The target is the 21 kDa hemolysin from uncultured Candidatus Thioglobus sp., possibly a single domain of it.

Target sequence: MDDNSIAFSFFNWSGDDKMLENAHLNVLVHNKEVLITGEVPTIAAYNYITTQAPLQDVKIKKIINEVYIAPNSSLLSRAKDALITGEIDALFLGQQIFNPVHVKVTTENRTVYLMGSVTAREASKATKISSSVSGVKRIVKLFHYLKKRPAAEIAREKEKEAQKEQAAKLESQQVVIDAKKADLLRQIRALDPKGGTNF

Starting nanobody (VHH), numbered sequentially along the chain: QVQLVESGGGLVQAGGSLRLSCAASGSISNIIGMGWYRQAPGKQRELVATIYSDGSIKYADSVKGRFTISRDNAKNTVYLQMNSLKPEDTAVYYCRHLDRLFHIIDTYWGQGTQVTVSS

All structures and binding effects described here are computed by a structure prediction model, and none is measured in the lab.

## Design 1: T107->W

The CDR3 mutation T107->W gives a poorer predicted binder than the starting design. The binder's T107 hydrogen bonds to the backbone of target loop residues I60 and K61, and its own backbone pairs with that of K61. Tryptophan spreads across the target's P54 and I60 through I63 but makes none of these bonds. Binder D106 also loses its salt bridge to target K62, and binder H103 no longer rests against target N65, while binder K58 gains a contact with target L55. The bulky ring probably disturbs how CDR3 lies along the target. The starting design stays in place.

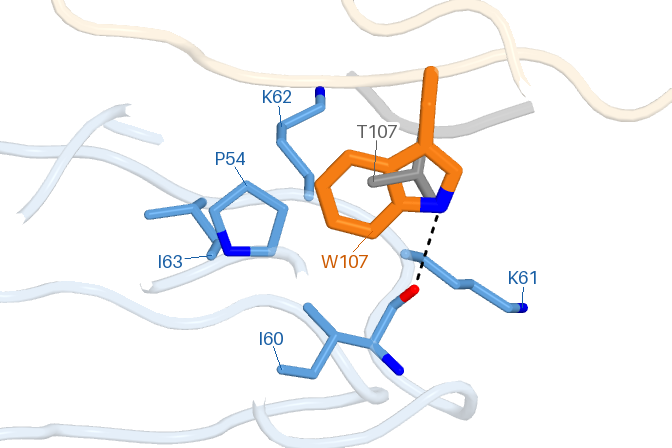
T107->W beside target residues P54 and I60 to I63, with the old side chain in gray, the new one in orange and the target's residues in blue. Here and below, any dashes link polar atoms that lie close in one sampled model; the discussion ignores those that don't recur across predictions.

## Design 2: L98->N, I104->P, T107->Q

With L98->N, I104->P and T107->Q in CDR3, predicted affinity decreases sharply. In the starting design, these binder positions touch the target's P54, its K62 and I64, and its I60 and K61, respectively. The variant cannot be placed reliably on the target, so its contacts are unknown. Proline lacks a backbone NH and may distort the stretch that pairs with the target strand, but the three mutations cannot be separated. None is kept.

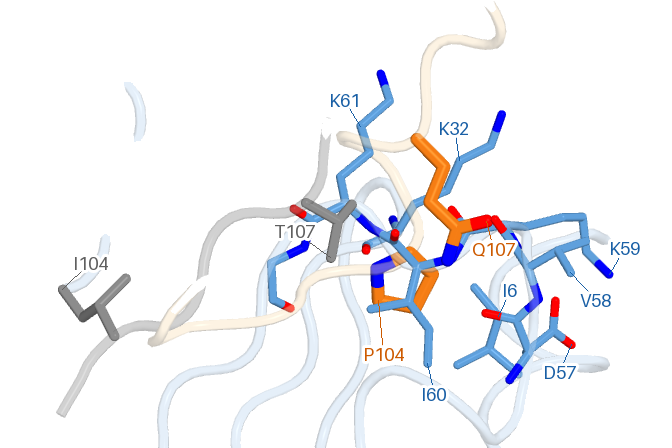
T107->Q and I104->P overlaid on the earlier design's pose, near target residues D57 to K62.

## Design 3: R100->L

Predicted affinity decreases when CDR3 carries R100->L. The binder's arginine lies against T50 in the target's helix, whereas leucine only grazes it. The shorter side chain may lack the reach for this contact, and the change also removes a positive charge. R100 stays.

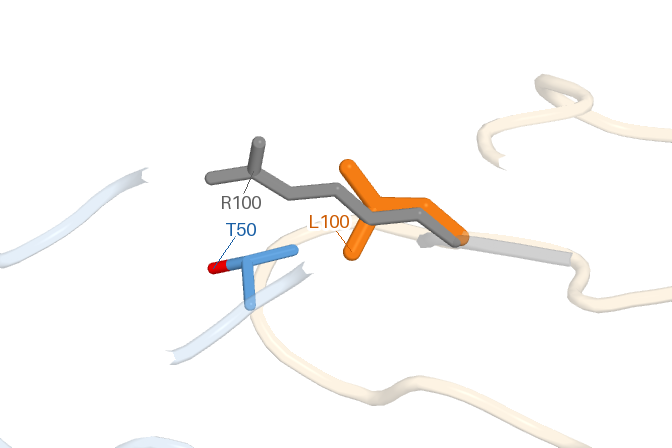
R100->L next to target T50, with the old binder overlaid on the new pose.

## Design 4: R100->Y

R100->Y makes a much poorer predicted binder. Tyrosine keeps the contact with target T50, although binder H103 stops resting against target N65. These small differences do not explain so large a drop. Taken with the leucine result, they suggest that arginine's flexibility or charge matters beyond simply touching T50. The starting design remains the best design so far.

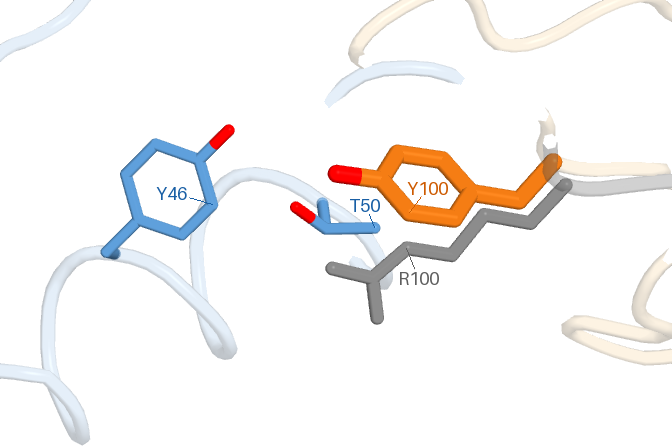
R100->Y with target residues Y46 and T50, the old binder overlaid on the new pose.

## Design 5: Y52->F

With Y52->F in CDR2, predicted affinity increases. The binder's tyrosine sits against target T51 and hydrogen bonds to its backbone. Phenylalanine gives up that bond, keeps the T51 contact and also reaches target L55, a helical turn further along. A purely nonpolar ring likely suits the leucine surface better, and the hydroxyl's bond may do little more than repay the cost of shedding water. This becomes the best design so far, and F52 is carried forward.

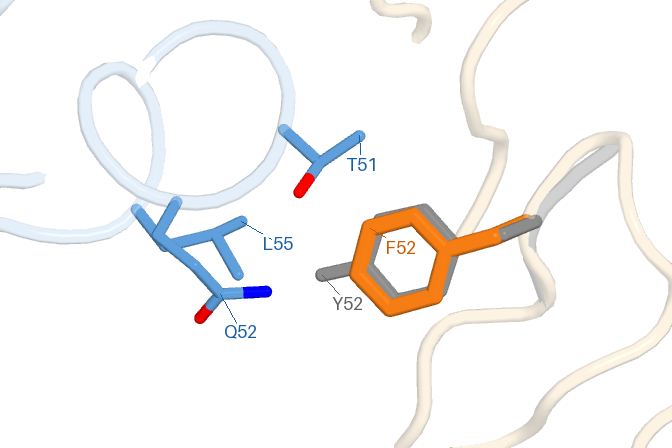
Y52->F with target residues T51, Q52 and L55, the old binder overlaid on the new pose.

## Design 6: R96->F, D106->N, Y108->N

Combining R96->F, D106->N and Y108->N in CDR3 yields a far poorer predicted binder than the best design so far. There, binder R96 hydrogen bonds to the backbone of target P54 and I60. Phenylalanine cannot do this and leans on target L55 instead. Binder N106 still touches target K62 but has no charge for the salt bridge, and position 108 has no stable contact before or after.

Elsewhere, binder I32 leaves target T50, and binder T107 loses hydrogen bonds to the target's I60 and K61 backbone. New contacts from binder L47 to target L55 and binder K58 to target Q52 apparently do not compensate. The lost polar interactions are a plausible cause, though no single mutation can be blamed. All three are dropped.

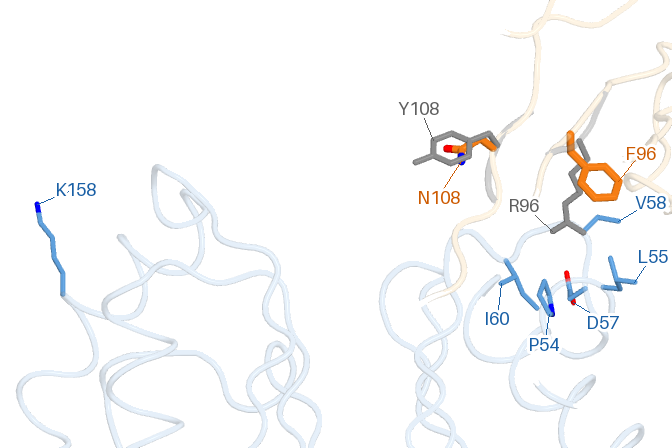
R96->F and Y108->N, shown with target residues P54, L55, D57, V58 and I60.

## Design 7: I32->Y, L101->K, I104->W

Predicted affinity decreases with I32->Y in CDR1 plus L101->K and I104->W in CDR3. The nanobody adopts a different pose. Its position 32 moves from target T50 to T127 and K128, and its position 104 from target K62 and I64 to R138 and V140. Binder position 101 has no lasting contact in either pose. The larger rings may fit the original site badly, but their individual effects are unresolved, and the Y52->F design is retained.

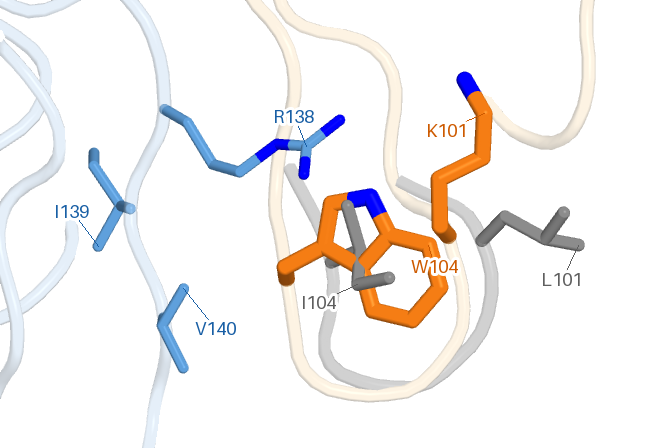
I104->W and L101->K with target residues R138, I139 and V140, the old binder overlaid on the new pose.

## Design 8: T107->A

T107->A is a poorer predicted binder than the best design so far. The binder's alanine still touches target K61 and pairs with its backbone, but the bonds from the threonine hydroxyl to the target's I60 and K61 backbone disappear. Their loss is the likely cost in this setting. T107 stays for now.

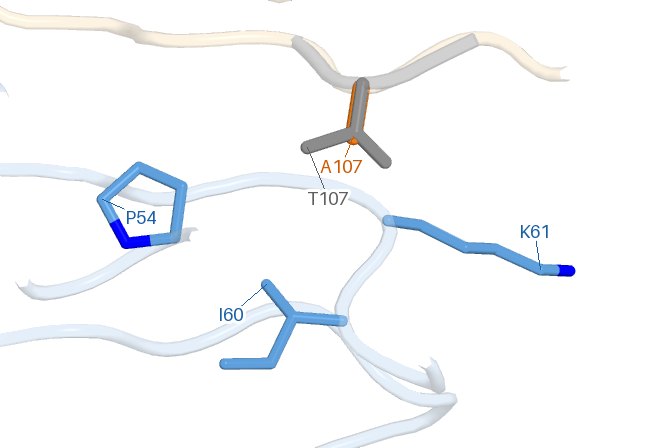
T107->A beside target residues P54, I60 and K61.

## Design 9: I32->Y, R100->G, I105->M

A large decrease in predicted affinity follows I32->Y, R100->G and I105->M. In the best design so far, all three binder positions touch target T50. Binder I105 also contacts target P54 and I63 and pairs with the I63 backbone. No dependable pose emerges for the variant. Changing so much around T50 at once may remove the support that CDR3 gets from the target helix. The mutations are discarded.

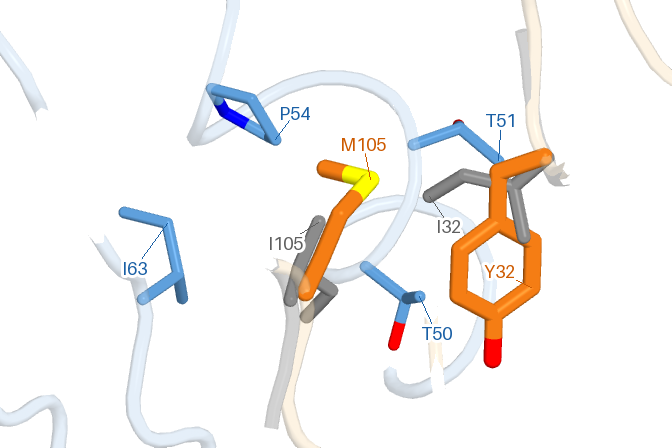
I105->M and I32->Y overlaid on the earlier design's pose, with target residues T50, T51, P54 and I63.

## Design 10: F52->L, R96->Y, I105->R

F52->L, R96->Y and I105->R together produce a much poorer predicted binder. The pose changes, with binder L52 now against target F8 and binder Y96 against target F11, while binder R105 finds no consistent partner. The original contacts of these positions with the target's helix, loop and strand are gone. A charged arginine is probably ill suited to the largely nonpolar spot that I105 fills, although the other mutations may contribute. Nothing is carried forward.

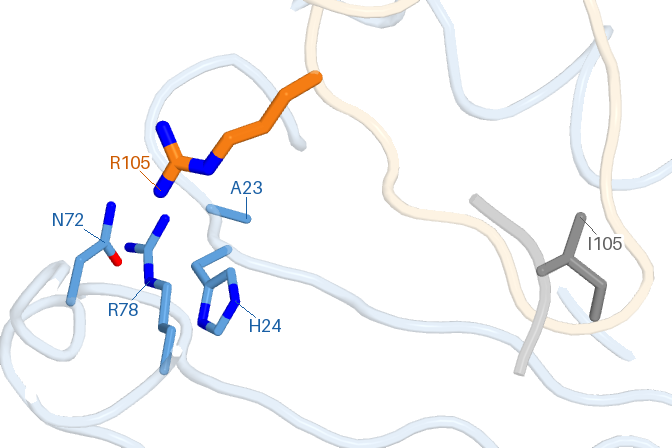
I105->R with target residues A23, H24, N72 and R78, the old binder overlaid on the new pose.

## Design 11: K58->T, R96->Q, H103->E

With K58->T in CDR2 and R96->Q and H103->E in CDR3, predicted affinity decreases steeply. Beforehand, binder K58 only brushes target Q52, binder R96 bonds to the target backbone at P54 and I60, and binder H103 pairs with the target's N65 backbone and hydrogen bonds to E66. The variant's placement is too uncertain to read contacts from. Glutamate at 103 could repel target E66, and glutamine may be too short to replace R96, but neither idea is tested alone here. The best design so far is unchanged.

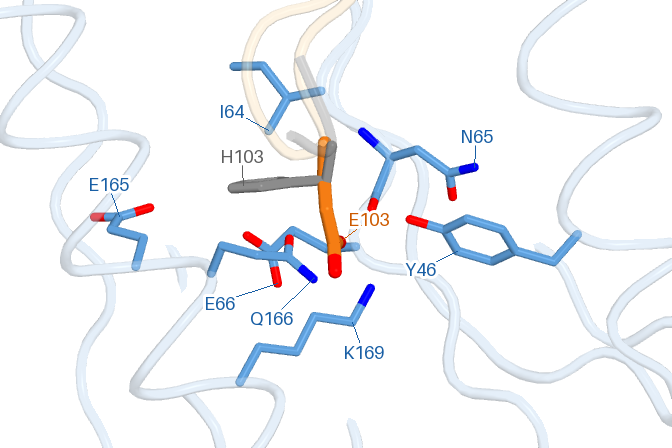
H103->E overlaid on the earlier design's pose, near target residues Y46, I64, N65 and E66.

## Design 12: R96->V

On its own, R96->V decreases predicted affinity. Valine makes no persistent contact, so the binder loses arginine's bonds to the backbone of target P54 and I60. Binder T107 also loses hydrogen bonds to the target's I60 and K61 backbone, while binder W109 gains one to the backbone of target V58. T107 suffers the same loss in design 6, which suggests that R96 both grips the target and helps position this part of CDR3. R96 is kept.

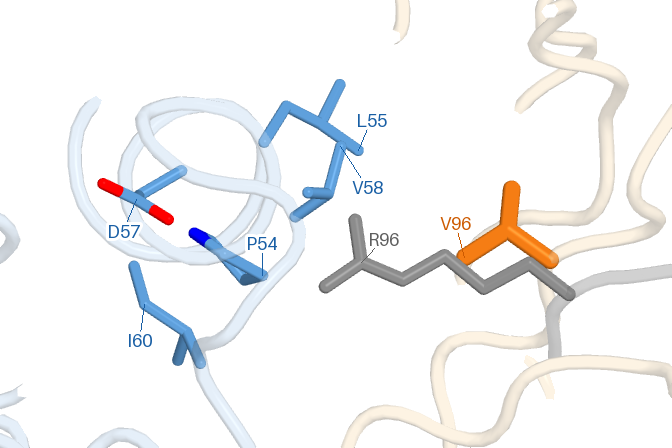
R96->V with target residues P54, L55, D57, V58 and I60.

## Design 13: I104->V

I104->V leaves predicted affinity about the same. The binder's valine keeps the contact with target K62 and loses the one with I64, which therefore seems to add little. Both side chains are beta-branched, a shape that suits an extended backbone. With no clear gain, I104 stays.

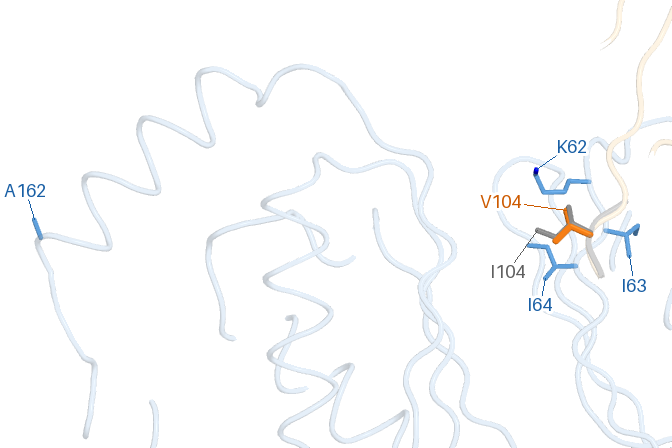
I104->V beside target residues K62, I63 and I64.

## Design 14: I105->F

The single mutation I105->F gives a far poorer predicted binder. The binder's isoleucine nestles among target T50, P54 and I63 while pairing with the I63 backbone. With phenylalanine the pose changes: the residue touches target N4, A7, V27 and V29 and pairs with the V27 backbone instead. The original space between helix and strand is probably too tight for the ring, so hydrophobicity alone seems insufficient. I105 is retained.

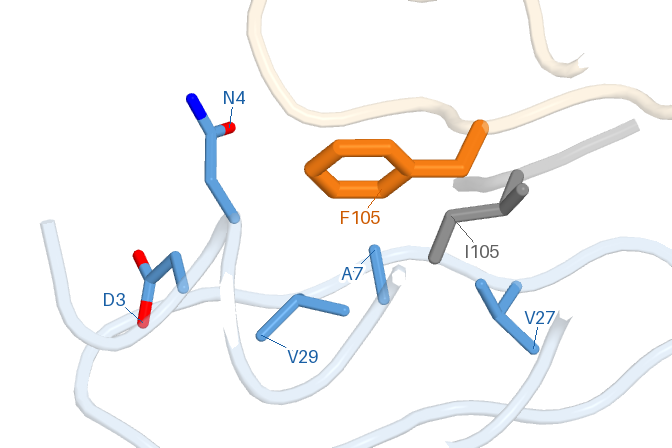
I105->F with target residues D3, N4, A7, V27 and V29, the old binder overlaid on the new pose.

## Design 15: F52->I, I104->P, I105->T

Predicted affinity decreases greatly with F52->I, I104->P and I105->T, and the nanobody has no well-defined position on the target. The mutations replace the binder's ring against target T51 and L55, put proline into the pairing stretch of CDR3, and make position 105 smaller and more polar. Any of these could contribute. Design 2 also contains P104 and also lacks a clear pose, which casts suspicion on proline without isolating it. None is adopted.

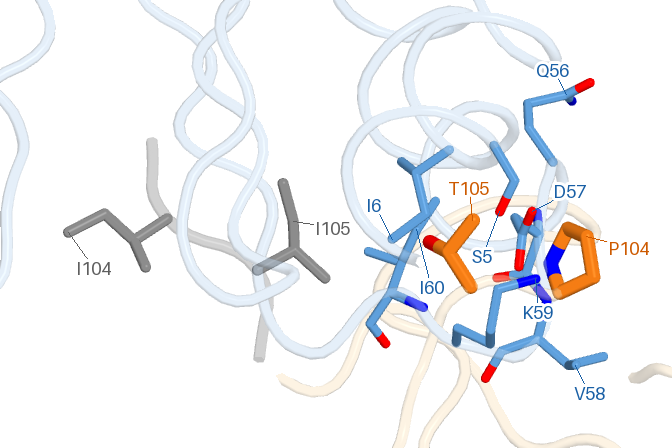
I105->T and I104->P overlaid on the earlier design's pose, near target residues Q56 to I60.

## Design 16: I32->Q, H103->N, T107->A

The combination of I32->Q, H103->N and T107->A is a better predicted binder than the best design so far. Binder Q32 trades isoleucine's contact with target T50 for a hydrogen bond to target T51. Binder N103 preserves histidine's backbone pairing with target N65 and its hydrogen bond to E66. It lies less closely against E66 but adds a bond to the N65 backbone. Binder A107 again keeps the backbone pairing with target K61 and loses the hydroxyl's bonds.

Because T107->A alone decreases predicted affinity, the gain probably comes from one or both new amides, or from the way the mutations work together. All three are carried forward.

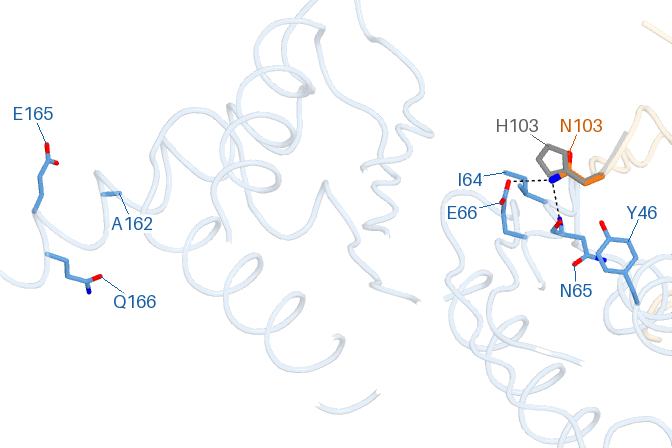
H103->N with target residues Y46, I64, N65 and E66.

## The overall best design

Design 16 is the best overall, carrying I32->Q, Y52->F, H103->N and T107->A. Its modelled interface is confident, and it is a far better predicted binder than the starting nanobody.

Final sequence: QVQLVESGGGLVQAGGSLRLSCAASGSISNIQGMGWYRQAPGKQRELVATIFSDGSIKYADSVKGRFTISRDNAKNTVYLQMNSLKPEDTAVYYCRHLDRLFNIIDAYWGQGTQVTVSS

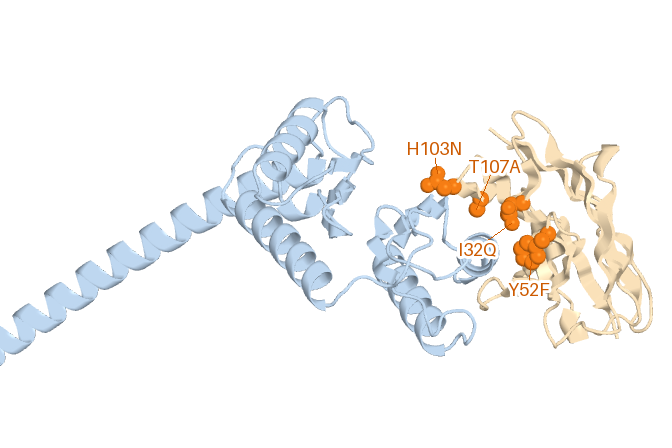
The whole final complex, with the target in pale blue, the binder in pale orange and the side chains that differ from the start as orange spheres.

## What this target wants from a binder

The predictions favor an extended CDR3 running along the target's K61 to N65, with backbone pairing from binder positions 103, 105 and 107. At the center, they favor isoleucine at 105, fitted among target T50, P54 and I63. Binder position 104 accepts isoleucine or valine, and D106 supplies a salt bridge to target K62. Position 107 does best with a small side chain: threonine beats alanine in a direct comparison, though alanine is tolerated in the final combination.

Around this stretch, the predictions favor binder R96 for bonding to the target backbone at P54 and I60, binder R100 against target T50, and the nonpolar ring of binder F52 against target T51 and L55. Neutral amides at binder positions 32 and 103 suit the target's T51 and its N65 and E66, though they are only tested together. Binder L98 on target P54, and framework residues Y37 and W109 on target V58, complete the interface.

The predictions argue against large aromatic side chains at binder positions 100, 105 and 107, and against swapping either arginine for an aliphatic residue. Proline at 104, glutamate at 103 and loss of the charge at 106 also look unfavorable, but that evidence comes only from combined mutations.